Side-chain replacements in an antibody against a DapH/DapD/GlmU-related protein

A tryptophan on a strand is the landmark of this site on a DapH/DapD/GlmU-related protein from Fusobacteriaceae. The site also offers valines and isoleucines, small loop residues and a positively charged C-terminal stretch. The binder is an antibody Fv.

Target sequence: MGEVHCDYGYNIKLGENFYSNHNLIILDGAEVIFGDNVFIAPNCCISTAGHPIDVEKRNKGLEYAYPIKIGNNVWIGANVTILPGVTIGDNTVIGAGSVVNRDIPSGVVAVGNPCRVIKR

Starting heavy and light chains: VH: EVQLVESGGGLVQPGGSLRLSCAASEFISFPDLMSWVRQAPGKGLEWVSVIWGDGDTYYADSVKGRFTISRDSSKNTLYLQMNSLRAEDTAVYYCARLDLLYLRYYWGQGTLVTVSS VL: DIQMTQPPSPLFASVGDRVTITCRASQSDYTLPAWYQQKPGKAPKLLIYKTSSLDSGVPSRFSGSGSETEFTLTISSLQPDDFATYYCQQISDNRITFGQGTKVEIK

A model of the two together, with the target as the first chain:
Amino acid sequence: MGEVHCDYGYNIKLGENFYSNHNLIILDGAEVIFGDNVFIAPNCCISTAGHPIDVEKRNKGLEYAYPIKIGNNVWIGANVTILPGVTIGDNTVIGAGSVVNRDIPSGVVAVGNPCRVIKR
Amino acid sequence: EVQLVESGGGLVQPGGSLRLSCAASEFISFPDLMSWVRQAPGKGLEWVSVIWGDGDTYYADSVKGRFTISRDSSKNTLYLQMNSLRAEDTAVYYCARLDLLYLRYYWGQGTLVTVSS
Amino acid sequence: DIQMTQPPSPLFASVGDRVTITCRASQSDYTLPAWYQQKPGKAPKLLIYKTSSLDSGVPSRFSGSGSETEFTLTISSLQPDDFATYYCQQISDNRITFGQGTKVEIK
């Protein structure tokens, strides 16, 4: 298991046989839940946290956190970013270099920035 | 570095069969997708078939029912069984691999299939 | 079927020109655009993957951009080695699709 950096740690829930390679970053301001048999390649960022687009609210220090859920048997490629509030379904592969800005269904291969399904 | 080497090309009469092989120099990891791509003389690239990491297969309409893609992981080899060959199947056939874990692309040098009387 | 359309061949250019080749997909739900260079008698060579990432060893004069249904390969200053046929490619709907190719020829 490689180096992991997180905000709190206590908002992270792992299933059985979790594996992450080097430089995993988890911003767990809200819950981050992993199912069983999740494999994560190097240099991934999983962030529940963000700031408002509205300049006035952002300058007042307002921020949000939305939970992330990653299902069972998910394989995440290198240099993947998962954005707040995303759910990744079971048995799914996320290709390297993806930015996951919306939910990904179960049983697919998805890749890209933004991440899109390429195989069902 | 992975190298892909195609073989099995040659001259065949219409209606005949050939099996193409693509040998990989290194272990083929799940969940790579592997594909056959062909190029008829003087024409563009045409996707023929793909096998995904989960074993699912897909075919271009022009070859459906006649061609079968398969993989033998124990031999690091991709196959294309070509039946009921037609003159329009004449092409250089390339083997290609995409490693989705690191987004690495590999191509072979191609093998020529000629379908002629 | 998803179709990808490139400018027709030939595209005439001179050494030093900025060359832009735009590939349009028939649907907006595709991903993983790539660009290939091919010279006669050779296998295709990957230039750009994931829309804008240069493959190892590809000169920095090549760049890629685009989104949705439109993707562009740009050569900032055409060199003699760049006269070739260029193909766009994407993966969607379980399948792989290529554009028809655009041959860049000397003006």
């Amino acid at each position: 298991m490689g180096e992991v950096h997180c905000d709190y740690g206590y908002n992270i829930k792992l299933g059985e046989n979790f594996y992450s390679n080097h430089n995993l970053i988890i911003l767990d301001g809200a819950e981050v839940i992993f199912g069983d048999n999740v494999f994560i390649a190097p240099n991934c960022c999983i962030s529940t946290a963000g700031h408002p687009i509205d300049v006035e609210k952002r300058n007042k220090g307002l921020e949000y956190a939305y939970p992330i859920k990653i299902g069972n048997n998910v394989w995440i490629g290198a240099n993947v970013t998962i954005l707040p509030g995303v759910t990744i379904g079971d048995n799914t592969v996320i290709g390297a270099g993806s930015v996951v800005n919306r939910d990904i269904p179960s049983g697919v291969v998805a890749v890209g920035n933004p991440c899109r399904v390429i195989k069902r | 570095e992975v190298q892909l080497v195609e073989s099995g090309g040659g001259l065949v009469q219409p209606g005949g069969s050939l099996r193409l092989s693509c040998a990989a120099s290194e272990f083929i990891s799940f969940p790579d997708l592997m594909s056959w791509v062909r190029q008829a003389p003087g024409k563009g690239l045409e996707w023929v078939s793909v096998i995904w990491g989960d074993g699912d297969t897909y075919y271009a309409d022009s070859v459906k029912g006649r061609f079968t893609i398969s993989r033998d992981s124990s031999k690091n080899t991709l196959y294309l069984q070509m039946n009921s060959l037609r003159a329009e199947d004449t092409a250089v056939y390339y083997c290609a691999r995409l490693d989705l874990l690191y987004l690495r692309y590999y191509w072979g040098q191609g093998t020529l299939v000629t379908v002629s009387s | 079927d998803i179709q990808m359309t490139q400018p027709p061949s030939p595209l005439f250019a001179s050494v030093g020109d900025r060359v832009t080749i735009t590939c349009r997909a028939s649907q907006s739900d595709y991903t993983l655009p790539a660009w290939y260079q091919q010279k006669p008698g050779k296998a295709p060579k990957l230039l750009i993957y994931k829309t804008s990432s240069l493959d190892s060893g590809v000169p920095s004069r090549f760049s890629g951009s685009g989104s949705e249904t439109e993707f562009t390969l740009t050569i900032s200053s055409l060199q003699p080695d760049d006269f070739a046929t260029y193909y766009c490619q994407q993966i969607s709907d379980n399948r792989i699709t290529f554009g028809q190719g655009t041959k860049v020829e000397i003006k």

Every structure here, like every gain, loss or tie, is a computational estimate rather than a measurement. Numbering is sequential along each chain. Antibody residues are marked heavy or light, and the rest belong to the target. Each variant is compared with its parent, the best design so far.

1. Problem: Heavy Leu103 rests on target Ala96, and light Leu32 on Val111. What does heavy L103I + light L32F do? Solution: The pair is disfavored by the calculation, and the parent stays. No reliable pose emerges. Both positions remain hydrophobic, so shape may be the trouble, but neither replacement can be singled out.

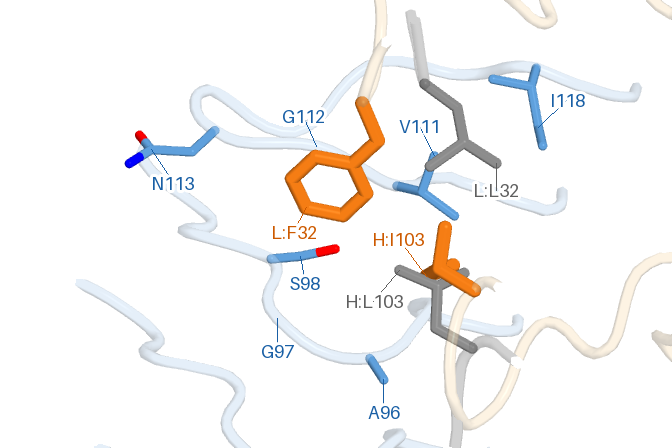
Light L32F + heavy L103I near target Ala96 and Val111, with old side chains gray, new ones orange and target residues blue. In every panel, a dashed line is a polar contact in that particular model; the discussion ignores those that don't recur across predictions.

2. Problem: Heavy Trp52 covers Val109, Ile118 and Lys119, while heavy Leu101 meets Trp75 and forms a backbone hydrogen bond with Ala78. How does heavy W52Q + heavy L101V fare? Solution: Predicted affinity falls, and both replacements are dropped. The variant cannot be placed with confidence. Each change removes nonpolar surface, a plausible shared cause.

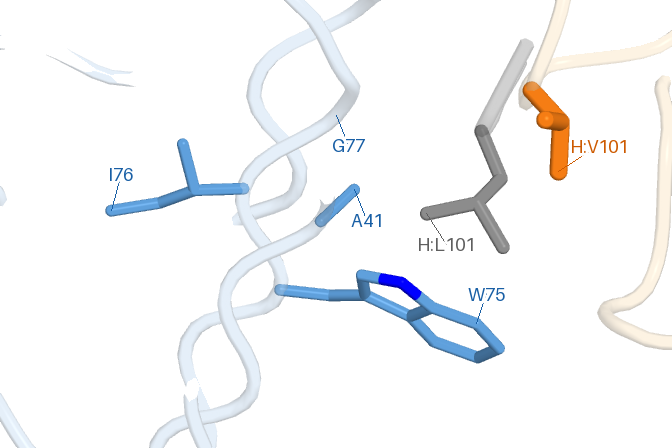
Heavy L101V, laid onto the parent's pose, near target Ala41, Trp75 and Gly77.

3. Problem: Heavy Asp56 lies against Lys119 and forms a salt bridge with it. What follows from heavy D56F? Solution: It is predicted to impair binding, so aspartate stays. The pose is uncertain, but phenylalanine cannot pair with lysine's charge as a carboxylate does, which probably explains the loss.

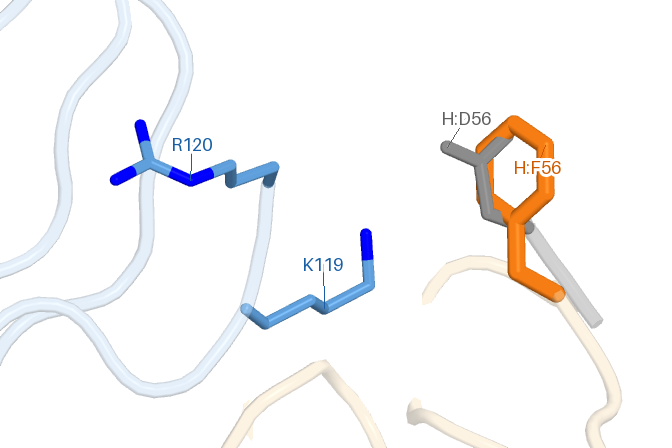
Heavy D56F beside target Lys119 and Arg120.

4. Problem: Light Thr31 touches Ile118. What is the effect of light T31P? Solution: Predicted affinity rises sharply, and this variant becomes the parent. Proline reaches Val111 and Arg116 as well as Ile118, and heavy Leu101 gains contact with Phe39. The nonpolar ring probably suits this patch, and its restricted backbone may steady the loop.

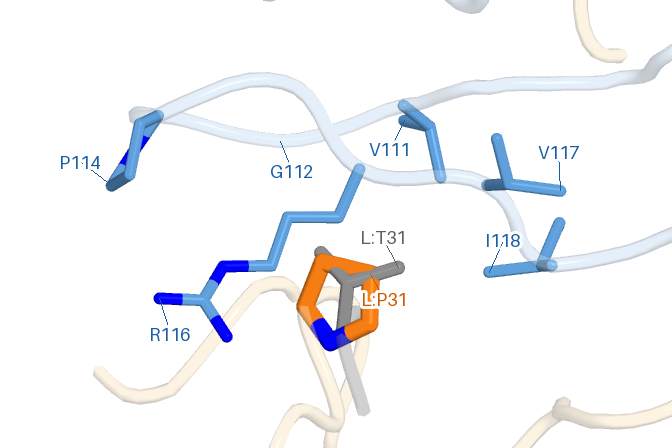
Light T31P among target Val111, Arg116 and Ile118.

5. Problem: Heavy Leu100, in CDR-H3, makes a backbone hydrogen bond with Ala96. How does heavy L100F compare? Solution: It comes out far behind in the prediction and is set aside. With no dependable pose, contacts offer no explanation. The larger ring may be hard to accommodate in this parent.

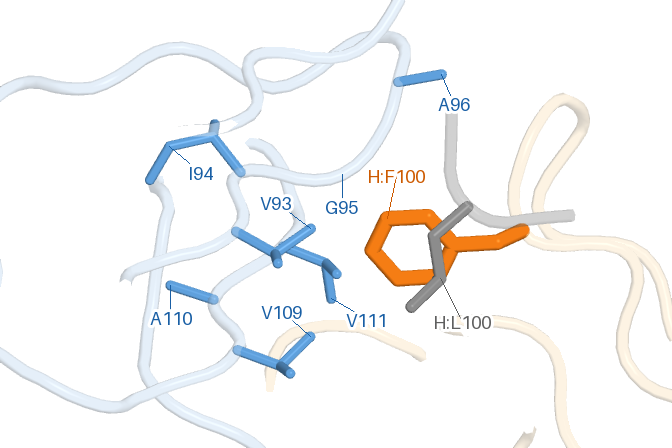
Heavy L100F near target Val93, Ala96 and Val109.

6. Problem: Light Ile91, in CDR-L3, sits against Ile118. What happens with light I91Y? Solution: The calculation strongly disfavors it, and isoleucine remains. The model settles on no trustworthy arrangement. An aromatic ring may be too bulky for this spot.

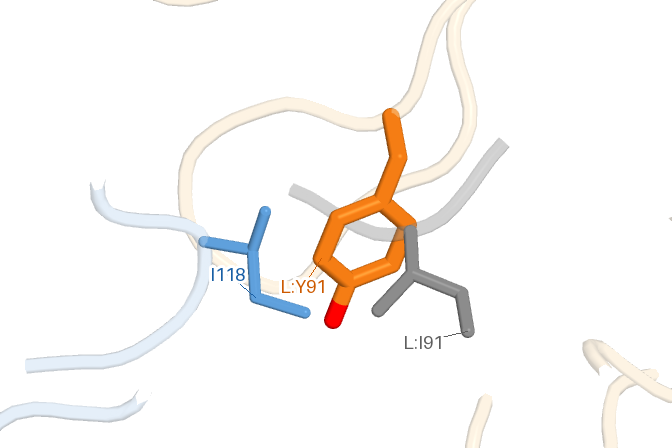
Light I91Y beside target Ile118.

7. Problem: In the current parent, heavy Pro31 has no lasting target contact, and light Lys50 hydrogen-bonds to the backbone of Gly97. Where does heavy P31A + light K50N land? Solution: It comes out far ahead in the prediction, and both replacements are carried forward. Alanine only grazes Val93, asparagine makes no persistent contact, and heavy Leu100 now leans on Val93. These modest changes hardly explain so large a gain. The loops may settle differently, but neither replacement can take the credit alone.

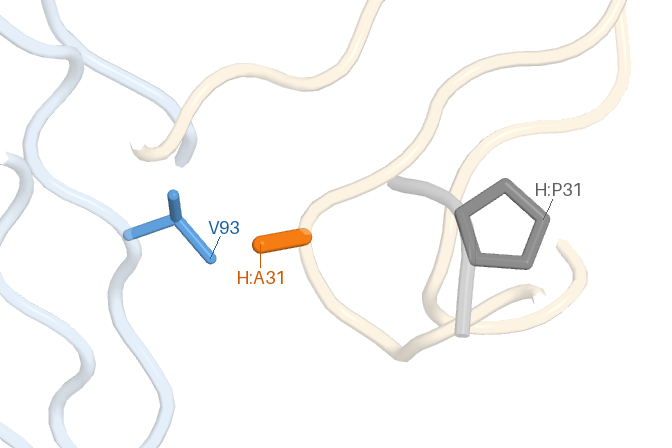
Heavy P31A near target Val93, with the old binder laid onto the new pose.

8. Problem: Heavy Tyr102 lies over the loop residues Pro42 and Ala78. What does heavy Y102S do? Solution: Predicted affinity falls steeply, so tyrosine is retained. No pose is reliable, but serine is presumably too small to replace the ring's broad contact.

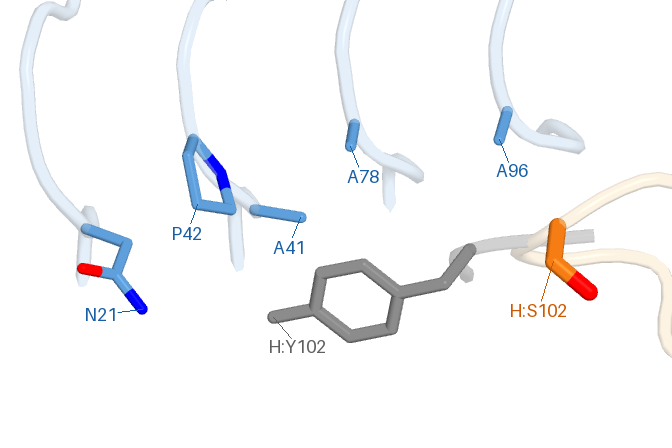
Heavy Y102S near target Asn21, Pro42 and Ala78.

9. Problem: Heavy Leu100 now touches Val93 while keeping its backbone bond to Ala96. How does heavy L100F fare in this parent? Solution: It is predicted to improve binding and joins the parent. Phenylalanine keeps the bond and reaches Val109 and Ile118, while heavy Phe30 gains Asn91 and heavy Ala31 settles onto Val93. The parent differs from that of variant 5 only by heavy P31A + light K50N, which may let the ring find this hydrophobic patch.

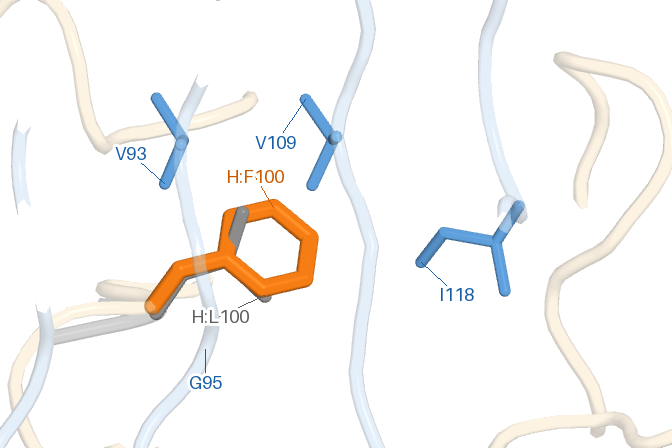
Heavy L100F among target Val93, Gly95, Val109 and Ile118.

10. Problem: Heavy Asp56 pairs with Lys119, and light Tyr30 rests against Arg116. What comes of heavy D56K + light Y30T? Solution: The pair is heavily disfavored by the calculation and is discarded. The new lysine still touches Lys119 but brings like charges together, while threonine loses hold of Arg116. Repulsion is a likely cause, though this variant does not isolate it.

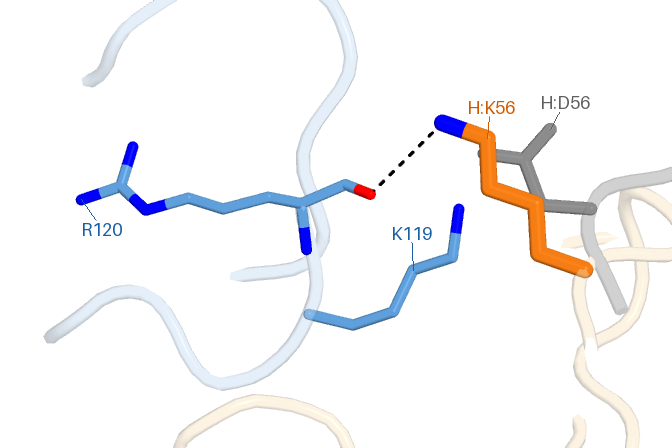
Heavy D56K beside target Lys119 and Arg120.

11. Problem: Heavy Tyr58, in CDR-H2, just brushes Lys119 and Arg120. What is the effect of heavy Y58L? Solution: It is predicted to impair binding severely, and the parent stands. Leucine has no stable target contact. Heavy Phe100 gains Val111 and heavy Leu101 gains Val93, but heavy Ser29 and heavy Phe30 leave Trp75, and the latter also loses Asn91. Tyrosine may therefore help set the orientation of the whole antibody.

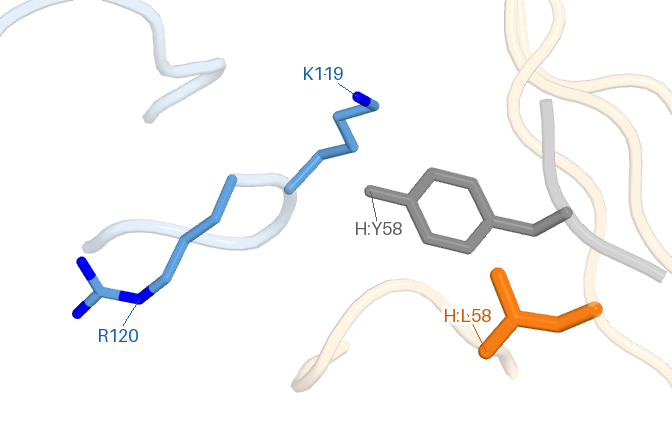
Heavy Y58L near target Lys119 and Arg120.

12. Problem: Light Ile91 now makes only glancing contact with Ile118. How does light I91F compare? Solution: It falls far behind in the prediction and is not kept. The ring does press on Ile118, and heavy Ala31 trades Val93 for Trp75, but heavy Phe30 loses Asn91 and heavy Leu101 loses Phe39. As with tyrosine here, aromatic bulk may disturb the wider fit.

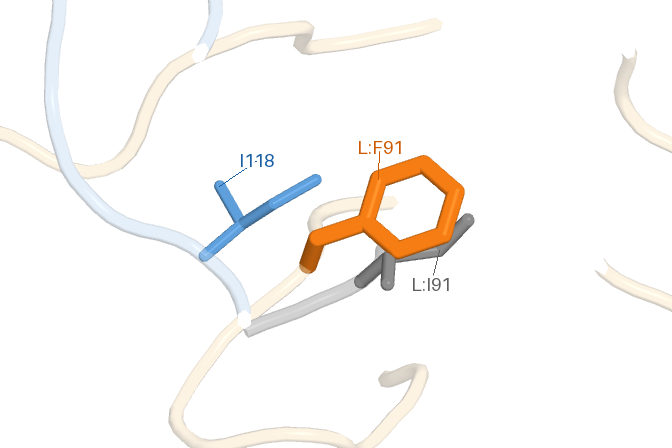
Light I91F beside target Ile118.

13. Problem: Heavy Ala31, in CDR-H1, sits on Val93. What happens with heavy A31W? Solution: Predicted affinity falls, and alanine stays. Tryptophan spreads across Phe39, Trp75, Ile76, Gly77 and Val93, and heavy Phe100 gains Gly95. However, heavy Ser29 loses Trp75, heavy Phe30 loses Asn91 and heavy Leu101 loses Phe39. The large ring seems to make its contacts at its neighbors' expense.

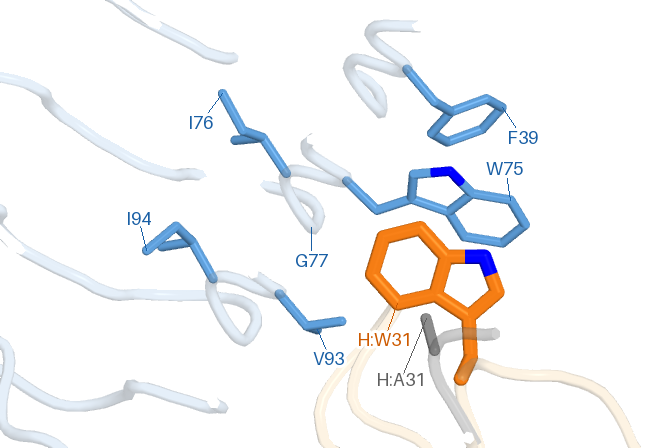
Heavy A31W among target Phe39, Trp75 and Val93.

14. Problem: Heavy Tyr102 still covers Pro42 and Ala78. Where does heavy Y102L land? Solution: The calculation disfavors it by a wide margin, leaving the parent unchanged. No convincing pose results. Since leucine and serine both fare poorly, the position probably needs tyrosine's flat ring or its hydroxyl, beyond simple hydrophobicity.

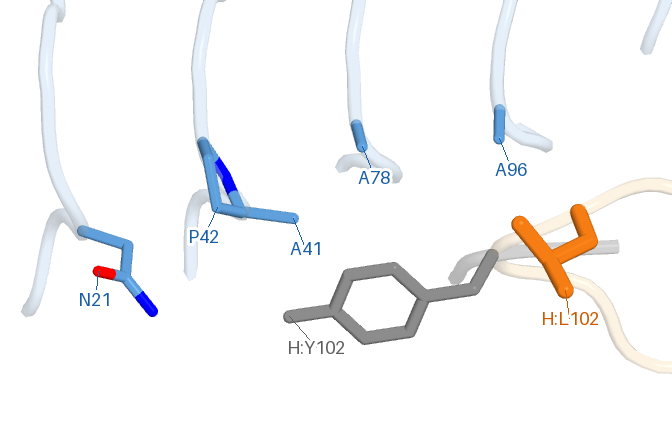
Heavy Y102L near target Asn21, Pro42 and Ala78.

15. Problem: Light Leu32 lies against Val111. What does light L32M do? Solution: Predicted affinity drops sharply, so leucine is kept. Methionine touches both Val111 and Gly112, and heavy Phe100 gains Val111, so the contacts do not explain the loss. One possibility is the cost of ordering a more flexible side chain.

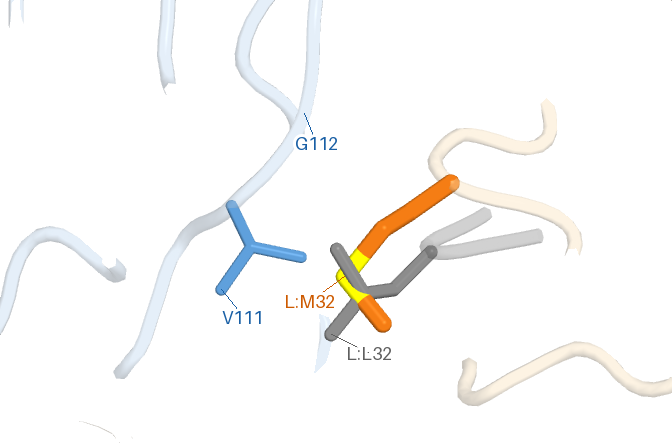
Light L32M near target Val111 and Gly112, with the old binder laid onto the new pose.

16. Problem: Light Tyr30 leans on Arg116. How does light Y30N fare? Solution: Predicted binding is about the same, and the parent is retained. Asparagine only skims Arg116, suggesting that the ring's contact adds little. This also points toward heavy D56K as the main liability in variant 10, although threonine was never tried alone here.

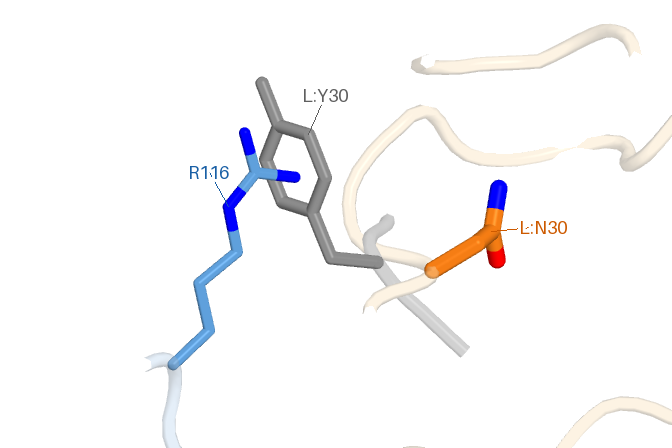
Light Y30N beside target Arg116.

The best design is variant 9, carrying heavy P31A + heavy L100F + light T31P + light K50N. It comes out far ahead of the start in the prediction, with a confidently modelled interface.

Its sequences: VH: EVQLVESGGGLVQPGGSLRLSCAASEFISFADLMSWVRQAPGKGLEWVSVIWGDGDTYYADSVKGRFTISRDSSKNTLYLQMNSLRAEDTAVYYCARLDFLYLRYYWGQGTLVTVSS VL: DIQMTQPPSPLFASVGDRVTITCRASQSDYPLPAWYQQKPGKAPKLLIYNTSSLDSGVPSRFSGSGSETEFTLTISSLQPDDFATYYCQQISDNRITFGQGTKVEIK

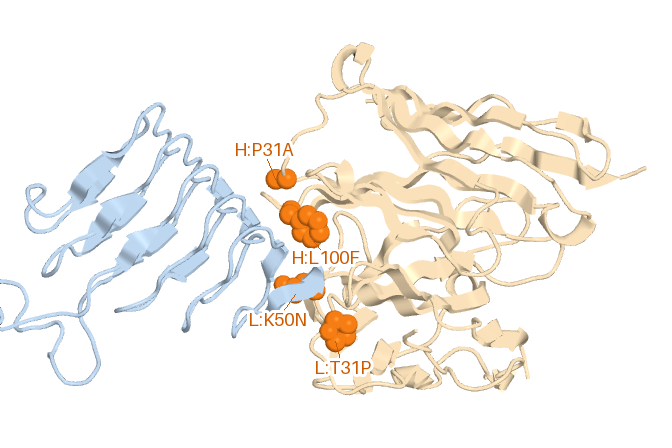
The final complex, with the target pale blue, the binder pale orange and side chains that differ from the start as orange spheres.

The predictions favor a hydrophobic CDR-H3 anchored by backbone hydrogen bonds to Ala96 and Ala78. Heavy Phe100 covers Val109 and Ile118, heavy Leu101 meets Phe39 and Trp75, heavy Tyr102 lies over Pro42 and Ala78, and heavy Leu103 rests on Ala96. The phenylalanine is favored only after heavy Ala31 and light Asn50 are in place. Heavy Ser29 and heavy Phe30 add cover for Trp75, while Lys119 is met by heavy Trp52 and the negative charges of heavy Asp54 and heavy Asp56.

On the light chain, the predictions favor light Leu32 against Val111, with light Asp93 and light Asn94 bonding to the backbone of Ile118. Light Pro31 is strongly favored, perhaps for loop shape, since its direct contacts do not persist in the final model.

The calculations argue against losing the acid at heavy 56, replacing the tyrosines at heavy 58 and 102, or installing aromatics at light 91, methionine at light 32 or tryptophan at heavy 31. They tend to favor side chains that fit while leaving their neighbors' contacts intact.